The target was the bacterial regulatory protein RecX.

Target sequence: MARIMELGYLDDAEYTLRRARLLAERGYGDFSIESSLEGLGLPAQMIYDALMKIREEFAEENRIAMLMEKRDGTNRQKMIRFLAGRGFPFDKILNVMGGDD

Starting antibody Fv, numbered sequentially along each chain: VH: QVQLVQSGAEVKKPGSSVKVSCKASGGFLNYDFIGWVRQAPGQGLEWVGSVFPYVNLGNYARKFQGRVTITADKSSNIAYMELTSLRFEDTAVYYCARDTLYYDDETGFYTFTGLDVWGQGTTVTVSS VL: QSALTQPPSASGSPGQSVTISCTGTYNEFRYFDYLSWYQQHAGKVPKLMIFEVSKRPSGVPDRFSGSKSGNTASLTVSGLQAEDEADYYCSSLAGGDDDWVFGGGTKLTVL

Folding the sequences together gives this model.
Amino acid sequence: MARIMELGYLDDAEYTLRRARLLAERGYGDFSIESSLEGLGLPAQMIYDALMKIREEFAEENRIAMLMEKRDGTNRQKMIRFLAGRGFPFDKILNVMGGDD
Amino acid sequence: QVQLVQSGAEVKKPGSSVKVSCKASGGFLNYDFIGWVRQAPGQGLEWVGSVFPYVNLGNYARKFQGRVTITADKSSNIAYMELTSLRFEDTAVYYCARDTLYYDDETGFYTFTGLDVWGQGTTVTVSS
Amino acid sequence: QSALTQPPSASGSPGQSVTISCTGTYNEFRYFDYLSWYQQHAGKVPKLMIFEVSKRPSGVPDRFSGSKSGNTASLTVSGLQAEDEADYYCSSLAGGDDDWVFGGGTKLTVL
């Protein structure tokens, strides 16, 4: 378990960051990115470090705004369901959506 | 384990209104939606609308737009469906049902369960 | 037309497999990933059998499976048992302002 991860640490860290960046660019929130990377067996500290860097590059609020712009005309309940299913924090969803009213 | 308990049966006259309640034992979770589905005698299931209780945000099927209001009181954990200008065709069993966030451990992503918990139903009879 | 179309009835003998179809229009194709199936025994409340086309809730036997191809979703009941006799409904998001729509229902008879 931990022995294989330790031996491949540098390759795993680069992979973790690349994967996290790809998922963020596809419009996923940090909860979904974290869960996906955990499902691959990647170490928690690598996931944490990758998410911190991705937040600096492309904050969740900006990802939410991007997705809302692409789906203009979707009613608010469907949008909340969609964004929650993408793994965004509830407070950030409501804050970005509440800015219109 | 959540349960949805609905108010009792109602007999109403045409032109009047009915308000059905749906209490969530254990309360509403942040991502819960409460849907309302009706079934007329001998007929299939029909969506009426839904509410997102956290911010009391309702959404209604087009057929019912203008006659239905669906709300929630998060302090009491009760959702409501009010249908006005009742007609004979509104005679049905009215169900509330929960739709909530689901973690898919096979993909590592979130989705929603569909209507995984149903209330017992409330019979509304519209007769003169 | 944006309705979900189901056959009104289906039947099979114990131990056989039965497939129930649910067909939508082009407008509903893009939302078909939110498709769910419900079972309702006479006089009882509906029960969720399948969500998101093919996902099975805890407690639902694995002889119930879901799939889709094009604009048609399918519920397959294998190893048919007497207690599977019930009405079955598909449901999906509709286009426009509607939240959800149900198919007309299929009465499954076990011979």

All complex structures were predicted, and effects on binding were computed from them rather than measured.

## Round 1

The bottom line on heavy-chain L57H, D99E and G108S was far poorer predicted binding than the starting design, the first reference. Leu57 had packed against target Arg76 and Gln77, Asp99 had formed a salt bridge with target Arg81, and Gly108 had grazed the target. The variant yielded no reliable pose, leaving the cause unresolved.

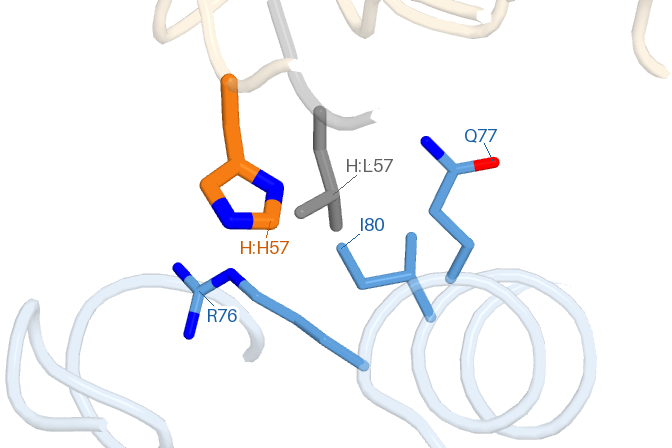
Heavy-chain L57H beside target Arg76, Gln77 and Ile80, with the old side chain gray, the new one orange and target residues blue. The close-ups each come from a single predicted structure, whose polar contacts are dashed; the description keeps to bonds found in a majority of the models.

## Round 2

Predicted binding under heavy-chain Y31M and F112I with light-chain G96D was severely impaired. Tyr31 had lain against target Ala84 and Phe90, Phe112 against target Arg81 and Ala84, and Gly96 had hydrogen-bonded through its backbone to target Lys78. Losing two aromatic rings may have mattered, but no dependable pose emerged.

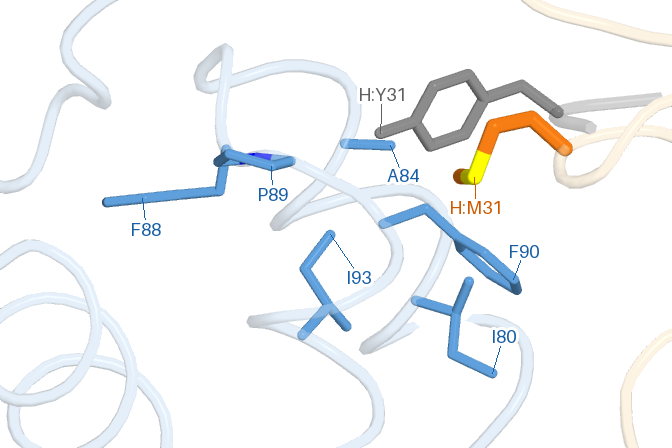
Heavy-chain Y31M near target Ala84, Phe88 and Phe90.

## Round 3

Computed affinity after light-chain Y31N stood above that of the reference, and the variant replaced it. Neither side chain at this CDR-L1 position touched the target steadily, so the effect was probably indirect. Light-chain Tyr34 gained packing on target Arg81, although light-chain Arg30 came near the like-charged target Lys78.

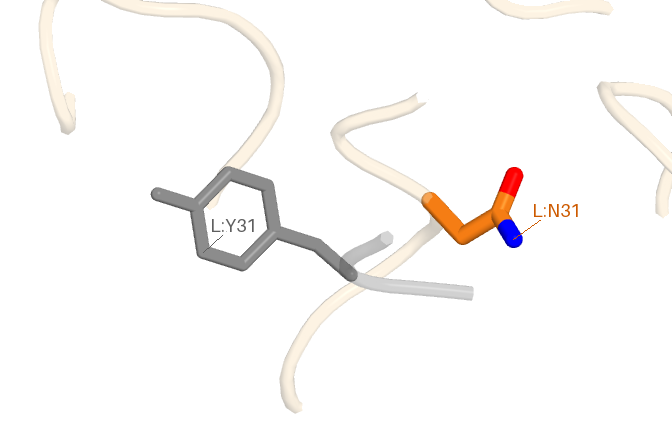
Light-chain Y31N, with no target residue close enough to draw.

## Round 4

Heavy-chain Y31K, F33S, N59R and Y110F gave much poorer predicted binding. Phe33 in CDR-H1 had packed against target Gln77, Ile80 and Arg81, and Tyr110 in CDR-H3 against target Phe31, Gly85 and Gly87. The swaps also put positive charges at positions that had met target Phe90 and Gln77. Without a credible pose, their effects could not be separated.

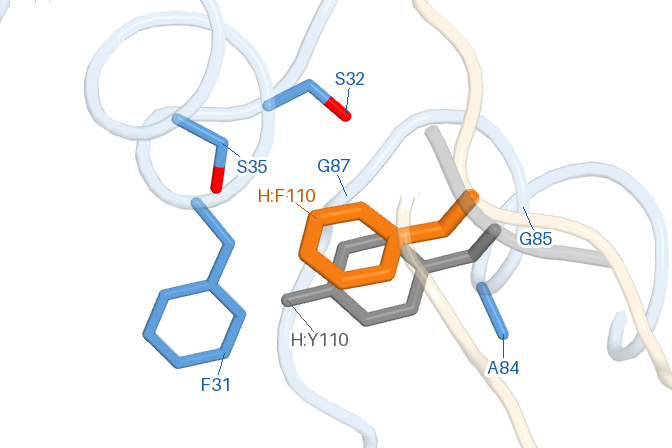
Heavy-chain Y110F near target Phe31, Gly85 and Gly87.

## Round 5

Modelled binding under heavy-chain F33D, N59S and G108D was heavily impaired. Aspartate could hardly cover the surface that Phe33 had, and serine shortened a side chain resting on target Gln77. These explanations remained conjecture, since the complex could not be placed reliably.

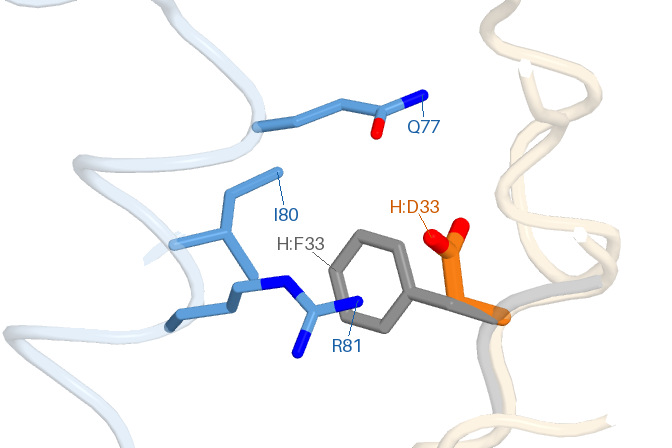
Heavy-chain F33D, laid onto the earlier design's pose, beside target Gln77, Ile80 and Arg81.

## Round 6

Predicted affinity after heavy-chain F33M, F52L and Y110A with light-chain D98S stood far below that of the reference. Three contacting rings disappeared, including Phe52 against target Ile80 and Phe90, as did the Asp98 carboxylate paired with target Lys78. Any of these losses could have contributed, and the pose was again uncertain.

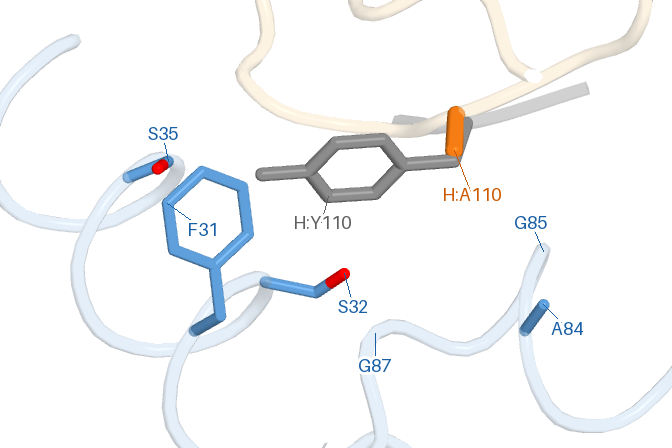
Heavy-chain Y110A near target Phe31, Gly85 and Gly87.

## Round 7

Heavy-chain Y31N left predicted binding essentially unaffected, and the reference stayed. Asparagine still packed on target Phe90 but lacked tyrosine's contact with target Ala84 and its hydrogen bonds to the target backbone. Light-chain Tyr34 gained a hydrogen bond to the backbone of target Phe82, perhaps compensating. The ring at heavy-chain position 31 appeared dispensable.

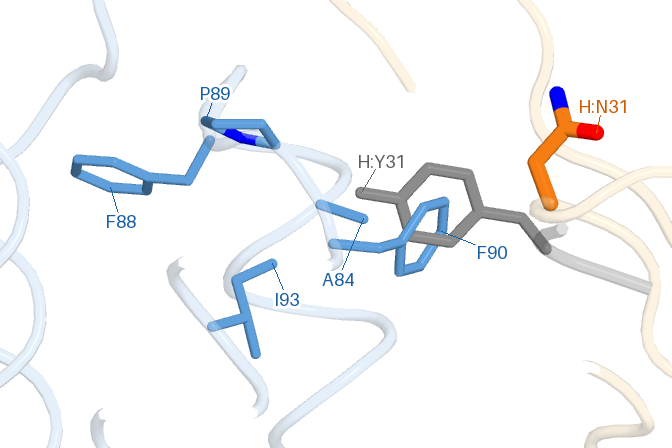
Heavy-chain Y31N near target Ala84, Phe88 and Phe90.

## Round 8

Predicted binding under heavy-chain F33W was impaired. Tryptophan hydrogen-bonded to target Gln77 and stayed against target Arg81, but no longer packed on target Ile80. Heavy-chain Ser50 lost its backbone hydrogen bond to Gln77. The larger ring seemed to fit less well, gaining one polar contact while disturbing its neighbours.

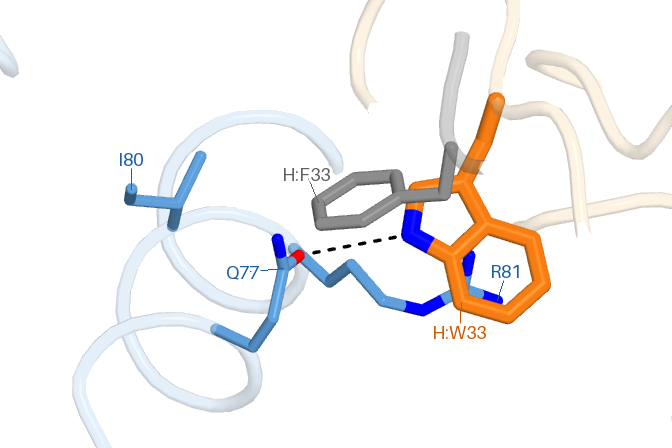
Heavy-chain F33W beside target Gln77, Ile80 and Arg81.

## Round 9

Computed affinity after heavy-chain Y31N, V55I, L101P and F109G stood above that of the reference, and all four swaps were carried forward. Asn31 retained contact with target Phe90, and Pro101 packed there too, whereas Leu101 had met target Ala84. Ile55 only brushed target Leu94, and Gly109 surrendered phenylalanine's packing on target Tyr28 and Ser32.

Heavy-chain Phe52 shifted from Phe90 to Leu94, while heavy-chain Asp105 and Glu106 gained backbone hydrogen bonds to target Ser35. Proline restricts a backbone and glycine frees it, so the pair may have reshaped CDR-H3, though neither was tested alone.

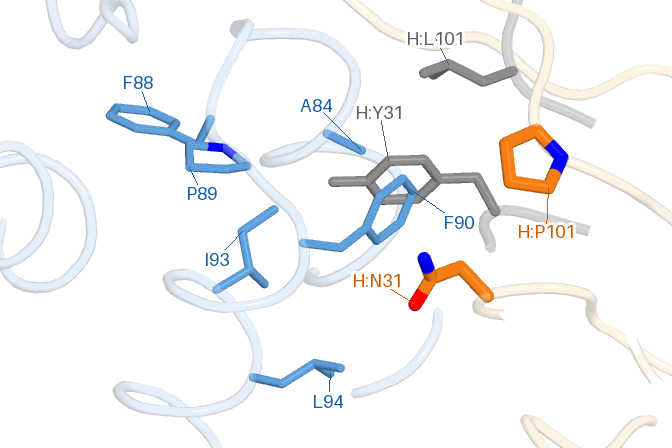
Heavy-chain Y31N and L101P near target Ala84, Phe90 and Leu94.

## Round 10

The bottom line on heavy-chain N31D, V51E and L57I was far poorer predicted binding. Asp31 stayed on target Phe90, and Glu51, like valine, scarcely reached target Gln77. Ile57 packed on target Arg76 and Met97 but lost leucine's packing and backbone hydrogen bond with Gln77. That loss or either new charge could have been responsible.

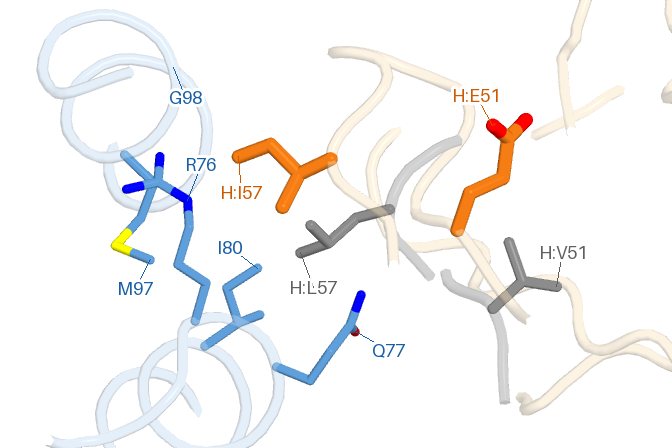
Heavy-chain L57I and V51E near target Arg76, Gln77 and Met97.

## Round 11

Modelled binding under heavy-chain F33E, D99N and Y110F was severely impaired. Glu33 took over the salt bridge to target Arg81, which neutral Asn99 hardly touched, but the former ring's packing vanished. Phe110 met target Phe31 and kept only the Ala84 backbone hydrogen bond of tyrosine's pair with target Ala84 and Gly85. The relocated salt bridge apparently could not offset these losses.

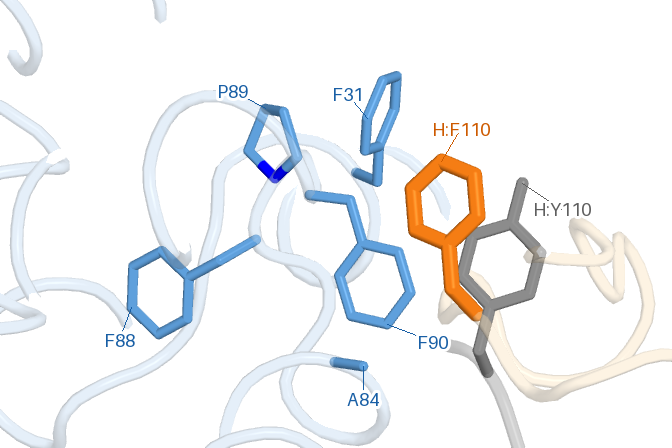
Heavy-chain Y110F near target Phe31, Ala84 and Phe90.

## Round 12

Predicted affinity after heavy-chain N31Y, F33V and G58A with light-chain D98S stood far below that of the reference. Tyr31 reached target Phe90 and Leu94, while positions 58 and 98 made little contact before or after. Val33 merely grazed target Arg81 and left target Gln77 and Ile80 behind, making the lost ring the likeliest cause.

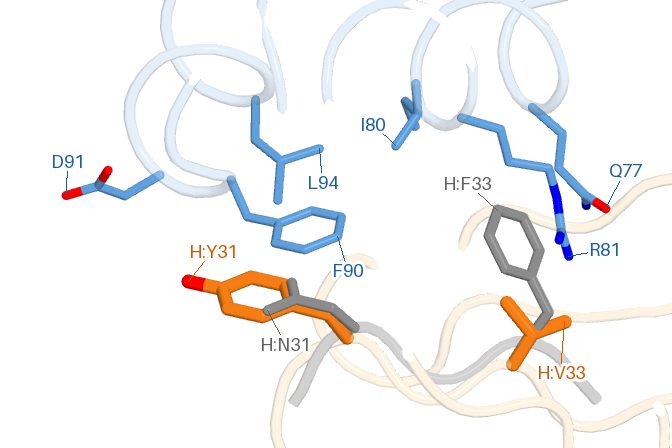
Heavy-chain N31Y and F33V near target Ile80, Arg81, Phe90 and Leu94.

## Round 13

Heavy-chain D105K left predicted binding about the same and was not adopted. Lysine kept aspartate's hydrogen bond to target Ser35. That bond came from the binder's backbone, which probably explained why reversing the side chain's charge mattered so little.

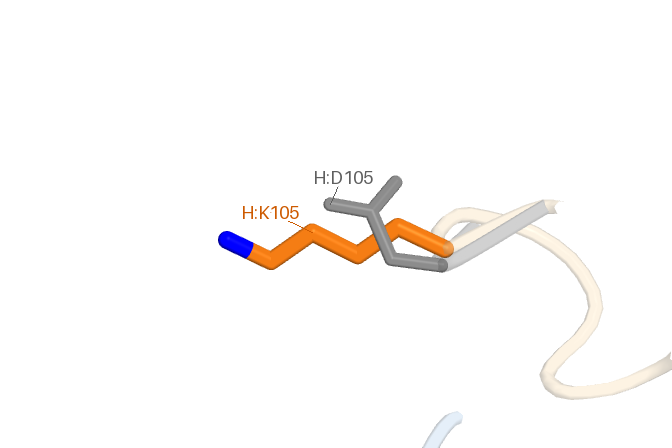
Heavy-chain D105K, with no target residue near enough to draw.

## Round 14

Computed binding under heavy-chain L57M and G108Y with light-chain L93V was greatly impaired. Met57 lost packing on target Gln77, while Val93 preserved leucine's contact with target Lys78. Tyr108 added packing on target Ser32, Ser35 and Ser36, but heavy-chain residues 105 to 107 lost their backbone hydrogen bonds to Ser35 and Ser32. Bulk in place of glycine may have pushed the loop off this helix.

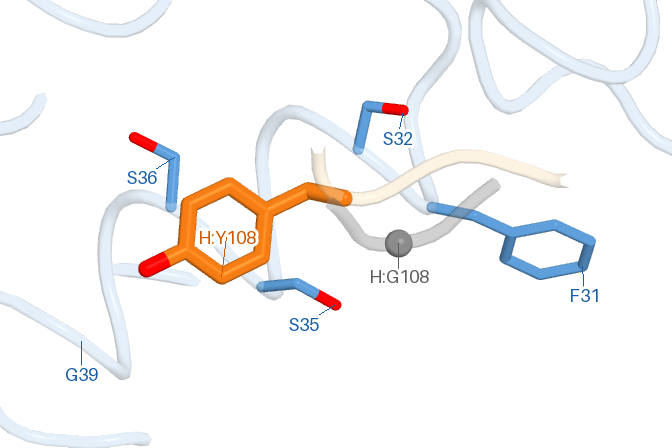
Heavy-chain G108Y beside target Ser32, Ser35 and Ser36.

## Round 15

Predicted affinity after heavy-chain N31D alone stood far below that of the reference, so this swap could have sufficed to explain round 10. Packing on target Phe90 persisted, while heavy-chain Gly108 lost its backbone hydrogen bond to target Ser32. The contacts hardly explained so large a fall. Since tyrosine and asparagine had both served here, a charge against the nonpolar ring was plausibly the problem.

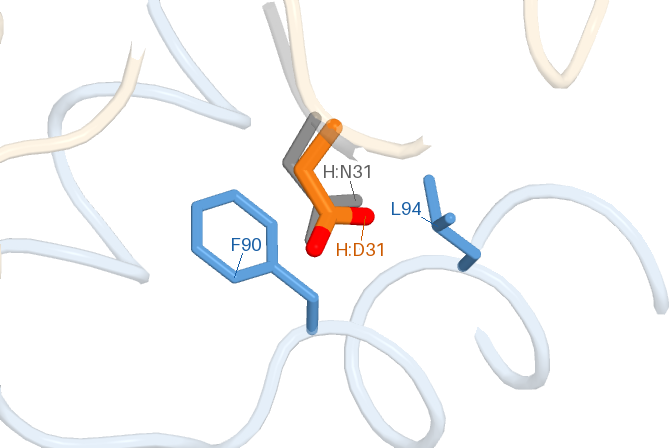
Heavy-chain N31D beside target Phe90 and Leu94.

## Round 16

The bottom line on heavy-chain Y54E, G58A and Y103F was improved predicted binding, and the variant became the reference. Glu54 kept tyrosine's packing on target Leu94, and Ala58, like glycine, only brushed target Gln77. Phe103 packed against target Phe31, which tyrosine had scarcely reached, and heavy-chain Ile55 settled onto Leu94. Closer nonpolar contact probably helped, though no swap could be credited individually.

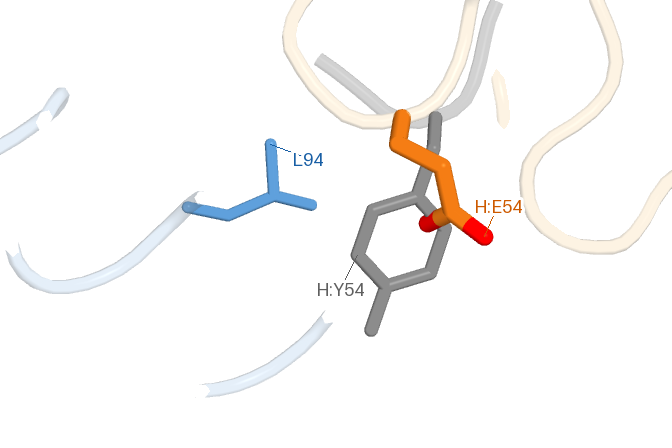
Heavy-chain Y54E beside target Leu94.

## What the predictions favored

The best design came from round 16, with predicted binding far above the start and a confidently modelled interface. It carried light-chain Y31N and heavy-chain Y31N, Y54E, V55I, G58A, L101P, Y103F and F109G.

Final sequence: VH: QVQLVQSGAEVKKPGSSVKVSCKASGGFLNNDFIGWVRQAPGQGLEWVGSVFPEINLANYARKFQGRVTITADKSSNIAYMELTSLRFEDTAVYYCARDTPYFDDETGGYTFTGLDVWGQGTTVTVSS VL: QSALTQPPSASGSPGQSVTISCTGTYNEFRNFDYLSWYQQHAGKVPKLMIFEVSKRPSGVPDRFSGSKSGNTASLTVSGLQAEDEADYYCSSLAGGDDDWVFGGGTKLTVL

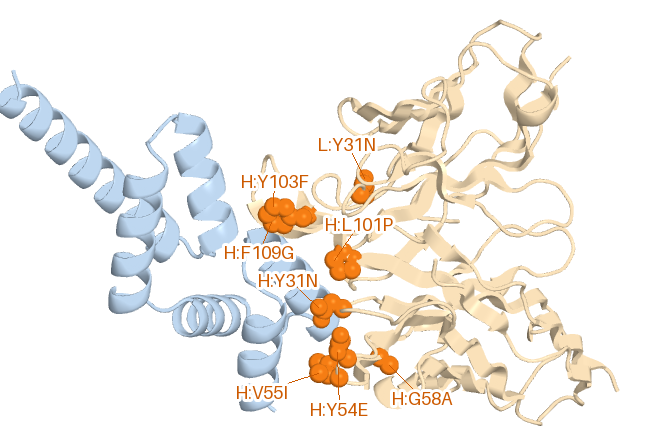
The final complex, with the target pale blue, the binder pale orange and side chains differing from the start as orange spheres.

Along the target helix bearing Gln77, Ile80 and Arg81, the predictions favored heavy-chain Phe33. Every variant replacing it fared worse, although only tryptophan was tested alone. Heavy-chain Ser50, Leu57 and Asn59 surrounded Gln77, and acidic side chains met the target's positive charges: heavy-chain Asp99 at Arg81 and light-chain Asp98 at Lys78.

The target's nonpolar patches were covered mostly by uncharged side chains. Heavy-chain Asn31, Pro101, Tyr110 and Phe112 met Phe90, Phe52 and Ile55 met Leu94, and Phe103 and Tyr110 met Phe31. Target Ser32 and Ser35 were held by the backbone of heavy-chain residues 105 to 108, with either charge tolerated at 105.

The predictions argued most directly against aspartate at heavy-chain position 31 and a larger ring at 33. More tentatively, from combined swaps, they disfavored shrinking Phe33, replacing Leu57 or Asp99, and adding bulk at Gly108, all in the heavy chain.